Q: What is the target?

A: A response regulator from Azospirillum, or possibly one domain of it. The binder is a 114-residue nanobody.

Q: The target sequence is: MQIMIVEDDAVAALSFETILRFHGHEIIGPFSCPSDVFKALQGGIPDLVLMNIDLKGNASGLDCARVLFKRYGIPVVFISGDADKAQLGRDVALGYMPKPMSENTMLSGMHAIEELMQGRTPKHIPAGLEVFQHP

The starting nanobody is: QVQLVETGGGLVQPGGSLRLSCTASGFTSSSTNRTWYRQAPGKQRELVAVILKSGAWSNYTDSVRGRFTISRDNTKNMVYLQMNSLKPEDTAVYYCNVLGSDSWGQGTQVTVSS

Here is the predicted structure of the unmutated complex.
Amino acid sequence: MQIMIVEDDAVAALSFETILRFHGHEIIGPFSCPSDVFKALQGGIPDLVLMNIDLKGNASGLDCARVLFKRYGIPVVFISGDADKAQLGRDVALGYMPKPMSENTMLSGMHAIEELMQGRTPKHIPAGLEVFQHP
Amino acid sequence: QVQLVETGGGLVQPGGSLRLSCTASGFTSSSTNRTWYRQAPGKQRELVAVILKSGAWSNYTDSVRGRFTISRDNTKNMVYLQMNSLKPEDTAVYYCNVLGSDSWGQGTQVTVSS
Repeated sequence: MQIMIVEDDAVAALSFETILRFHGHEIIGPFSCPSDVFKALQGGIPDLVLMNIDLKGNASGLDCARVLFKRYGIPVVFISGDADKAQLGRDVALGYMPKPMSENTMLSGMHAIEELMQGRTPKHIPAGLEVFQHP
Repeated sequence: QVQLVETGGGLVQPGGSLRLSCTASGFTSSSTNRTWYRQAPGKQRELVAVILKSGAWSNYTDSVRGRFTISRDNTKNMVYLQMNSLKPEDTAVYYCNVLGSDSWGQGTQVTVSS
């Protein structure tokens, strides 16, 4: 998958990028701010955005996710240490993965998301991933 | 270039129903998500619904949640929007799209009036 990463913690961003690239994903970014995200979209639309909810300064991962959904319909998965904040974006997001998470938990969650995106039913949703349903 | 054809619009009374259909052609196989947008006169185009390739996940803008249903038939390369309990504020030109493409069809007019 082409995965865009939005994360302003440089250590976390590098870790996510390294793990996902090693396992065959193409990474766009990482980006630390929403303006770089929207500039990058001119070059192509990712399959998925991994979004840190708590970006530095006045930037908001929730606000960015709302624009990505409302303008582009791009699936967003939040990464956050604050599950209550992730639920505030439930109306626009595909799901949520908590911080901190192990490499195995990230890979299991990404595999389930990839199954959903490729038209297959995931056999198991791992404990680290919550998929937001919108009947 | 992606070619998009929307059909199924029309004039309906409040509380009525319509089913919109969308075909897409000339696109690359890279698109997995299908969308419906709408644009009312004097307003910006807004997302209405999105559905993943699998159909296992979909989402809606708040104003239509519970009233509209997006679905797909991959054997026919078709996407549908079932619109129930229509309200005058649903009056708009409805467009389908593929993964946020900047290419748009002519759309299909939906008019909800007494």

Where is the site?

A: It spans helices and loops of the target, around I45–D47, F69–P75, D91–L94, E115–R120 and V131–H134. Nanobody numbering here is sequential, rather than by an antibody scheme. All structures and binding changes are computed by a predictive model, not measured. Each variant is compared with the parent sequence, meaning the best design so far.

Q: The starting nanobody has no reliable placement, so its S54, in CDR2, has no known partners. Is predicted binding gained or reduced with S54N?

A: Reduced. The asparagine variant also lacks a dependable pose, so contacts cannot explain the drop.

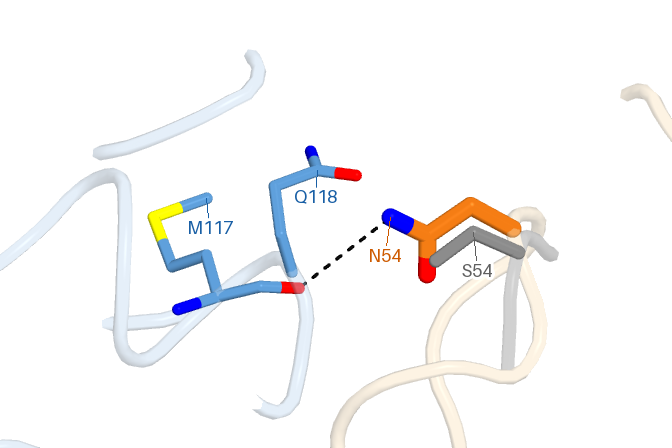
S54N near target M117 and Q118, with the old binder overlaid on the new pose, the old side chain gray, the new one orange and target residues blue. Here and below, any dashes link polar atoms that lie close in one sampled model; the text follows the consensus of the predictions, so the two can differ.

Q: Binder S29, in CDR1, likewise has no assignable contacts. Does modelled binding survive S29I intact?

A: No, it weakens. The placement remains uncertain, leaving no structural explanation.

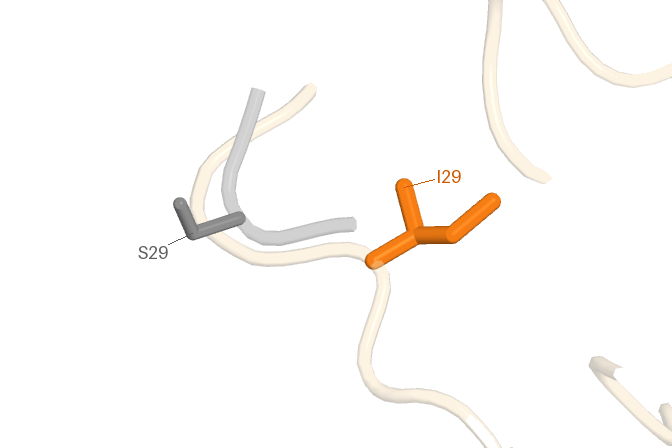
S29I, with the old binder overlaid on the new pose and no target residue close enough to draw.

Q: Back at the unplaced S54, is predicted binding preserved in the S54T variant?

A: No, it's reduced. Threonine keeps a hydroxyl and adds a methyl, but without a trustworthy pose the cause is unclear. The parent sequence is still the starting one.

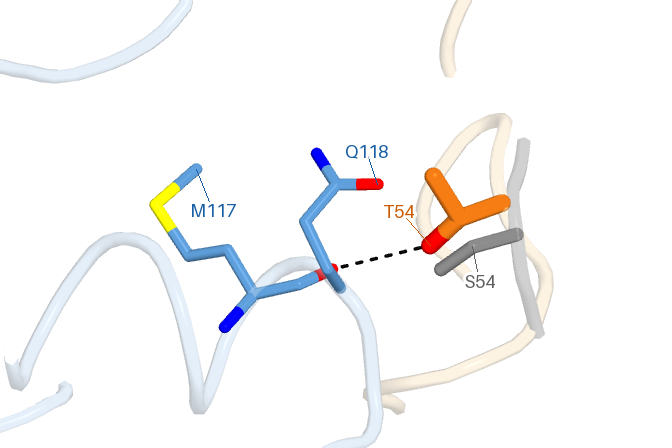
S54T near target M117 and Q118, with the old binder overlaid on the new pose.

Q: Binder N33, in CDR1, has no established partners either. Categorise N33Y by its prediction: affinity-enhancing, affinity-reducing or affinity-neutral.

A: Affinity-enhancing, by a large margin, and a credible pose emerges. Y33 hydrogen-bonds to the backbone of target P46 and lies against target D47, P75 and M117. Its broad ring and polar tip probably anchor the nanobody by joining separate stretches of the target. N33Y enters the parent sequence.

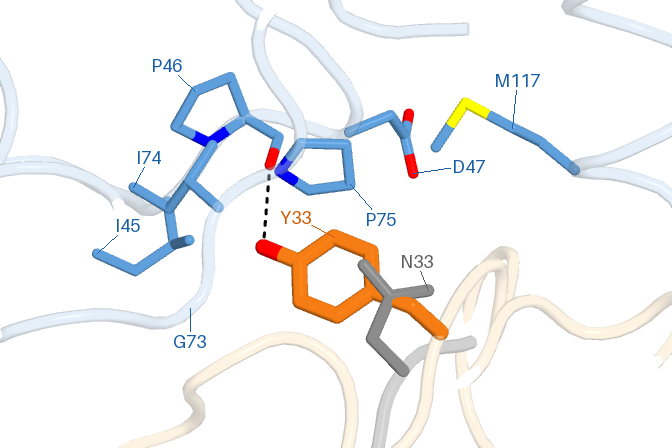
N33Y among target P46, D47, P75 and M117.

Q: Y33I replaces that ring and its bond to target P46. Is computed binding gained or reduced?

A: Greatly reduced, and the pose becomes unreliable again. Isoleucine is hydrophobic, but it presumably lacks the reach, flat face and hydroxyl that suit this spot.

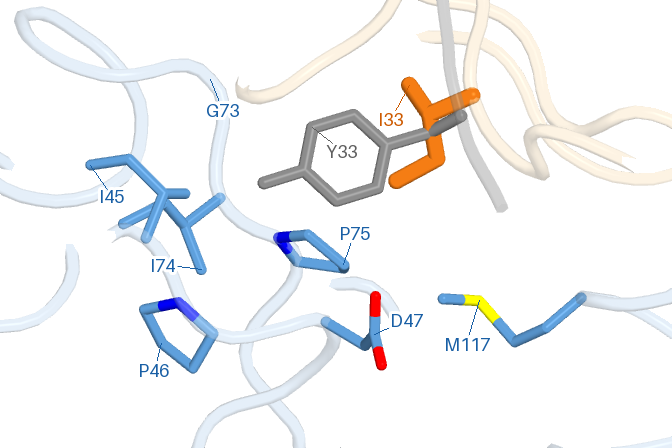
Y33I among target P46, D47, P75 and M117.

Q: Binder L99, in CDR3, rests against target D47. Does predicted binding survive L99H intact?

A: Yes, and it improves. H99 contacts target I45, P46 and D47, hydrogen-bonding to the first two backbones and to D47. A polar ring likely suits these exposed backbone groups and the carboxylate better than leucine does. L99H is carried forward.

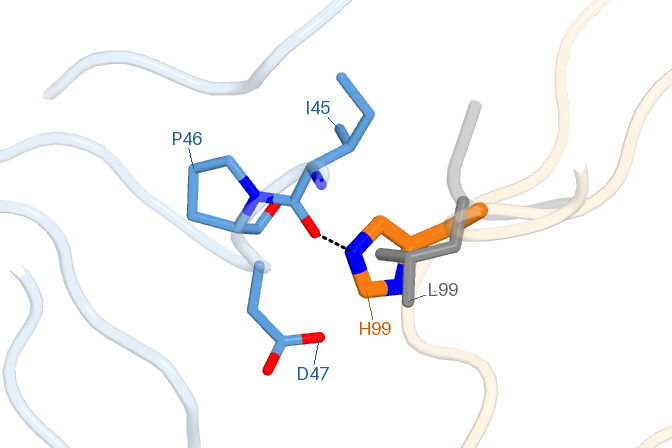
L99H beside target I45, P46 and D47.

Q: Binder S54 now touches target L116, G119 and R120, bonding to the L116 backbone through both its own backbone and its side chain. Is modelled binding preserved in the S54L variant?

A: No, it's reduced. L54 touches only G119 and loses both bonds. Binder L47 and K53 gain bonds to target K70 and Q118, respectively, but binder Y33 loses target M117 and binder L52 loses target L94. Leucine seems ill-suited to a close, polar approach to the backbone.

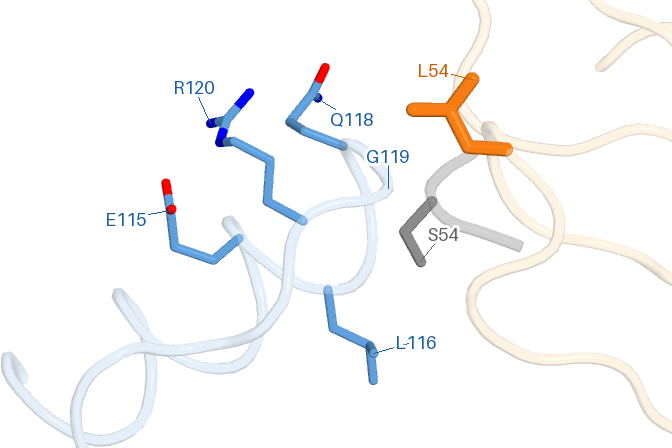
S54L near target L116, G119 and R120.

Q: Binder S58, in CDR2, only grazes target H134. How would you categorise the predicted effect of S58T on affinity?

A: Neutral. Threonine grazes H134 too, suggesting a peripheral position with room for a methyl. The parent sequence keeps serine.

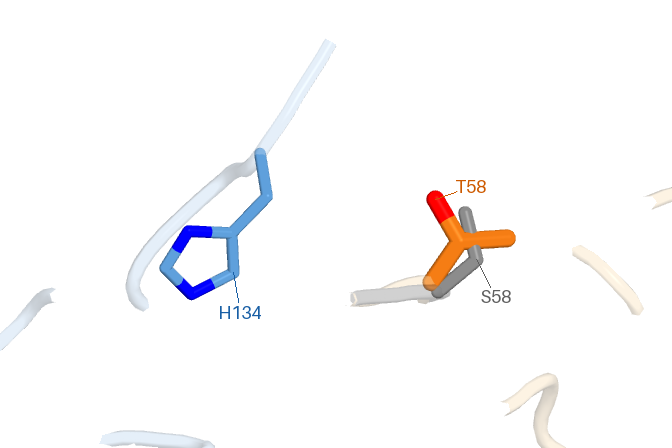
S58T beside target H134.

Q: Binder H99 hydrogen-bonds along target I45–D47. Is predicted binding gained or reduced with H99K?

A: Neither; it's about the same. K99 forms a salt bridge with target D47, touches P46 and bonds to target Q2 and the I45 backbone, but lacks the P46 bond. One set of polar contacts apparently substitutes for another. Histidine stays.

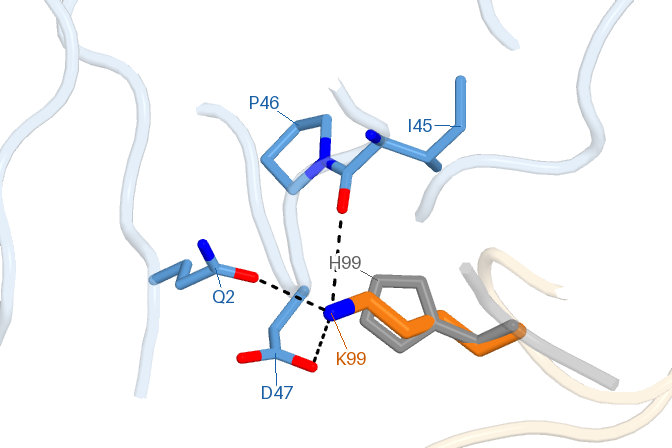
H99K near target Q2, I45, P46 and D47.

Q: Binder Y33 bonds to target P46 and contacts D47, P75 and M117. Does computed binding survive Y33L intact?

A: No, it weakens sharply, and no dependable pose remains. Like isoleucine, leucine suggests that hydrophobicity alone is insufficient, although neither separates the ring's contribution from the hydroxyl's.

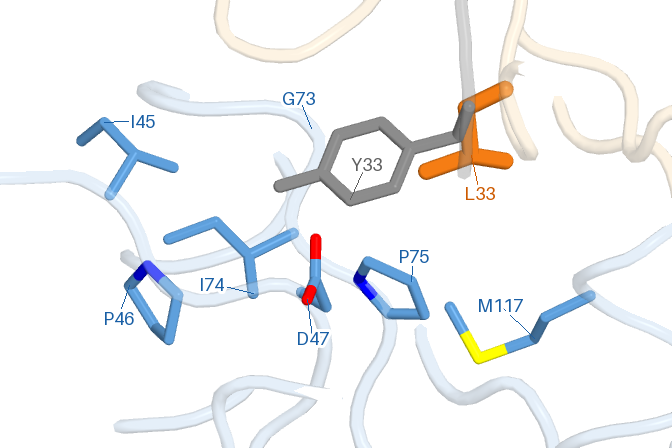
Y33L among target P46, D47, P75 and M117.

Q: Binder L52, in CDR2, nestles against target L94, L116 and M117. Is predicted binding preserved in the L52Y variant?

A: No, it's greatly reduced, and the nanobody shifts. Y52 bonds to target D47 and still touches M117, but leaves L94 and L116. Binder Y37 gains a bond to target R71's backbone, while binder T32 and Y33 lose M117, and Y33 loses its P46 bond. Tyrosine is probably too large or polar for this hydrophobic patch.

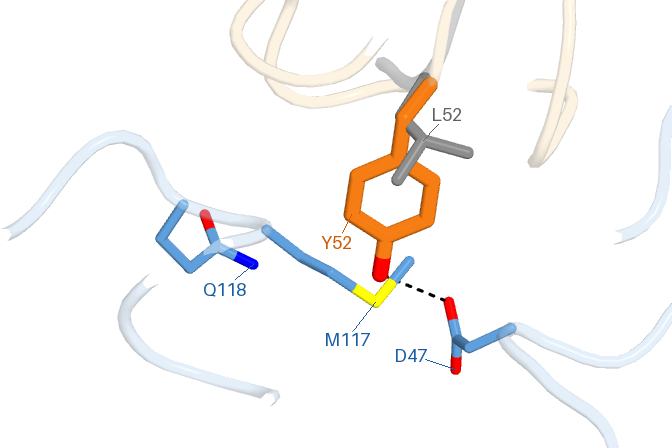
L52Y near target D47, M117 and Q118, with the old binder overlaid on the new pose.

Q: Binder S31, in CDR1, makes no consistent contact with the target. In which category does the prediction put S31D?

A: Affinity-enhancing. D31 merely brushes target M117. Neighbouring binder S30 gains a hydrogen bond to target D47, while binder H99 loses its two bonds to the target backbone. The benefit may come indirectly from how CDR1 sits, but the contacts don't settle it. S31D joins the parent sequence.

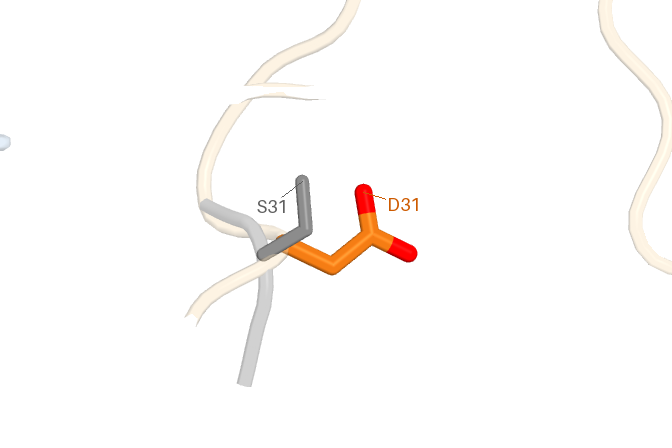
S31D, with no target residue close enough to draw.

Q: Binder S54 still bonds to target L116 and touches G119 and R120. Is modelled binding gained or reduced with S54G?

A: Reduced. G54 only skims L116 and G119, the bonds disappear, and binder L52 loses target L94. Since both glycine and leucine give up the bonds, serine's advantage likely lies in combining small size with a hydroxyl.

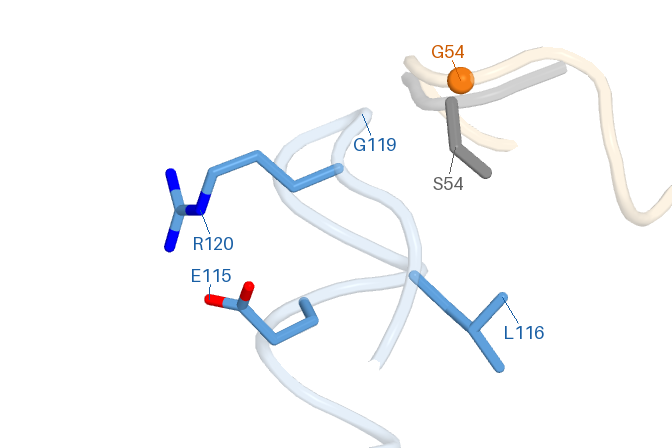
S54G near target L116, G119 and R120.

Q: Binder K53, in CDR2, lies along target Q118 and G119. Does predicted binding survive K53W intact?

A: No, it weakens. W53 keeps both partners, and binder T32, Y37 and A56 gain contacts with target Q118, Y72 and T121, respectively, although binder S54 loses G119. The contacts don't clearly explain the decline; a flexible, charged side chain may suit this polar edge better.

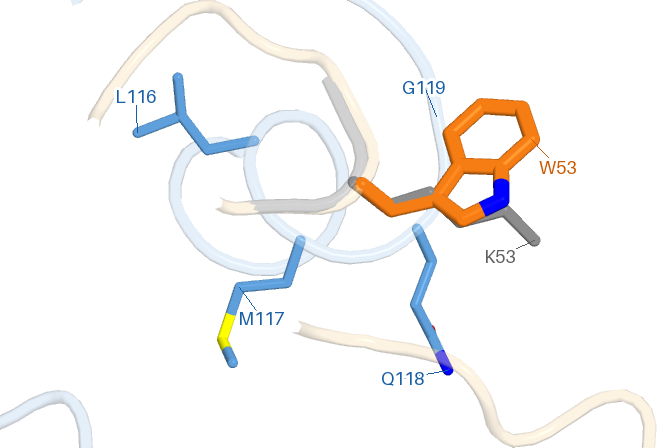
K53W beside target Q118 and G119.

Q: Binder H99 now touches target I45, P46 and D47 and bonds to D47. Is computed binding preserved in the H99W variant?

A: No, it's much reduced. W99 touches the same residues but bonds to the P46 backbone instead of D47. Histidine and lysine both make polar links to D47, whereas leucine and tryptophan don't, so that link probably matters. Tryptophan's bulk may add to the cost.

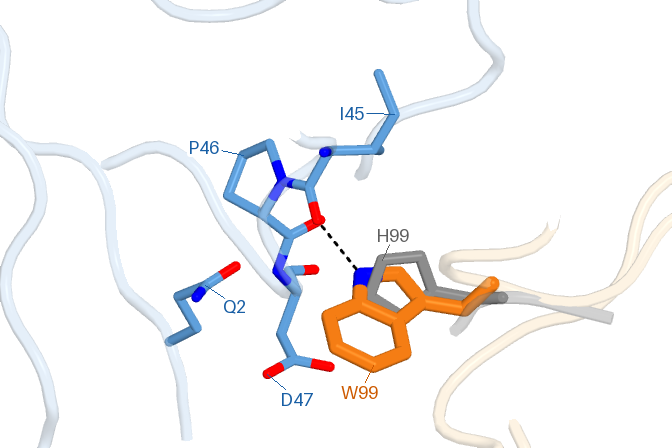
H99W near target I45, P46 and D47.

Q: Returning to binder K53, against target Q118 and G119, how do you categorise the prediction for K53M?

A: Affinity-reducing. M53 has no lasting target contact. Binder T32 and Y33 lose target M117 and binder L52 loses target L94, despite new contacts from binder Y37, S54 and A56. Methionine is flexible but uncharged, so together with tryptophan it suggests that lysine's polar end helps, even without a salt bridge.

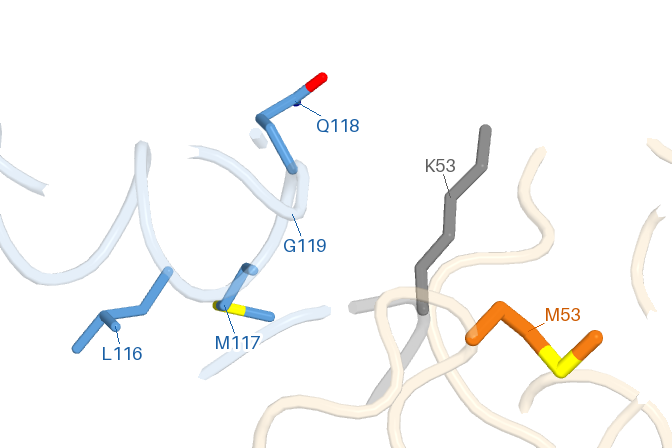
K53M near target M117, Q118 and G119.

Q: Binder S58 still makes only glancing contact with target H134. Is predicted binding gained or reduced with S58A?

A: Neither; it's essentially unchanged. Alanine makes the same light contact, so the hydroxyl appears dispensable. The parent sequence stays as it is.

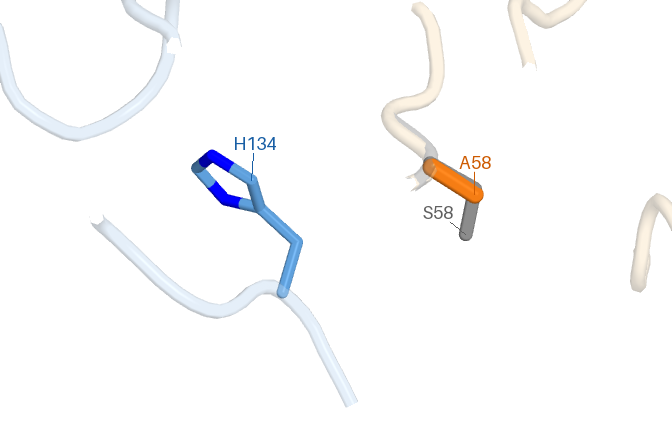
S58A beside target H134.

Q: Binder N59, in CDR2, touches target F69 and H134 and bonds to the backbone of target D91. Does modelled binding survive N59M intact?

A: No, it weakens. M59 contacts target F69, D91, V92 and H134, while binder V50 and W57 gain target F69 and A93, respectively. The D91 bond is gone, however, and the extra contact apparently fails to make up for it.

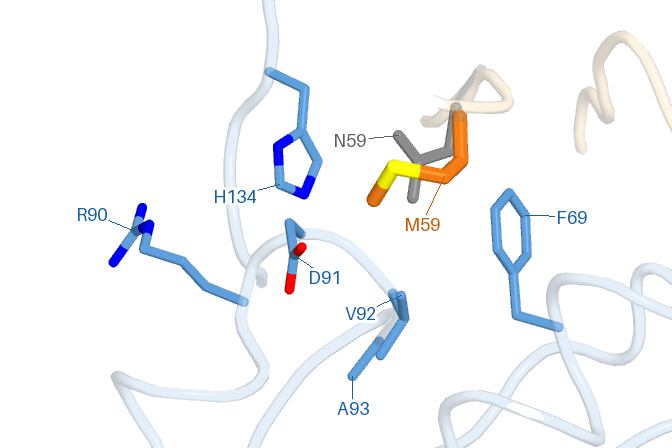
N59M among target F69, D91, V92 and H134.

Q: Which design comes out best overall?

A: S31D/N33Y/L99H, with a confidently modelled interface and far better predicted binding than the start. Its sequence is: QVQLVETGGGLVQPGGSLRLSCTASGFTSSDTYRTWYRQAPGKQRELVAVILKSGAWSNYTDSVRGRFTISRDNTKNMVYLQMNSLKPEDTAVYYCNVHGSDSWGQGTQVTVSS

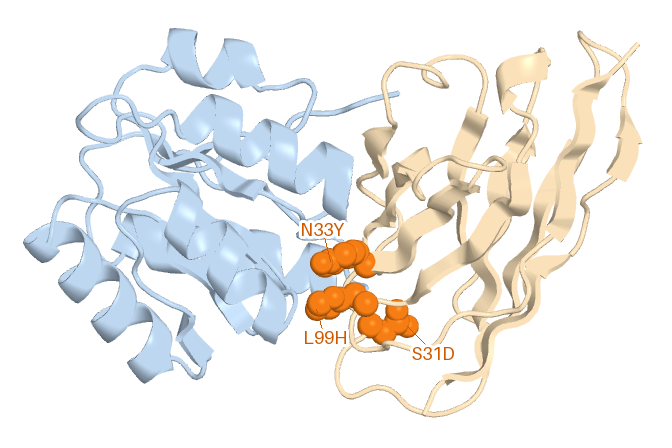
The final complex, with the target pale blue, the binder pale orange and the side chains that differ from the start shown as orange spheres.

Q: What does this target want from a binder?

A: The predictions favor tyrosine at binder position 33, reaching the target's P46 backbone while covering P75 and M117. Around target D47 they favor hydrogen-bonding partners, supplied by binder S30, T32 and H99, with lysine a comparable option at 99. Aspartate is favored at 31, probably for indirect reasons.

In CDR2 they favor leucine at 52 for the target's L94, L116 and M117 patch, lysine at 53, serine at 54 for the L116 backbone, and asparagine at 59 for the D91 backbone. Position 58 tolerates all the small residues tried. Binder W57 against target L94 and H134, and framework Y37 and L47 along target F69–G73, complete the interface but are untested, as is binder D62, which sits near the like-charged target D91.

The predictions most strongly disfavor isoleucine or leucine at 33, tyrosine at 52 and tryptophan at 99. They also argue against nonpolar replacements at 53, 54 and 59, even where these create new contacts.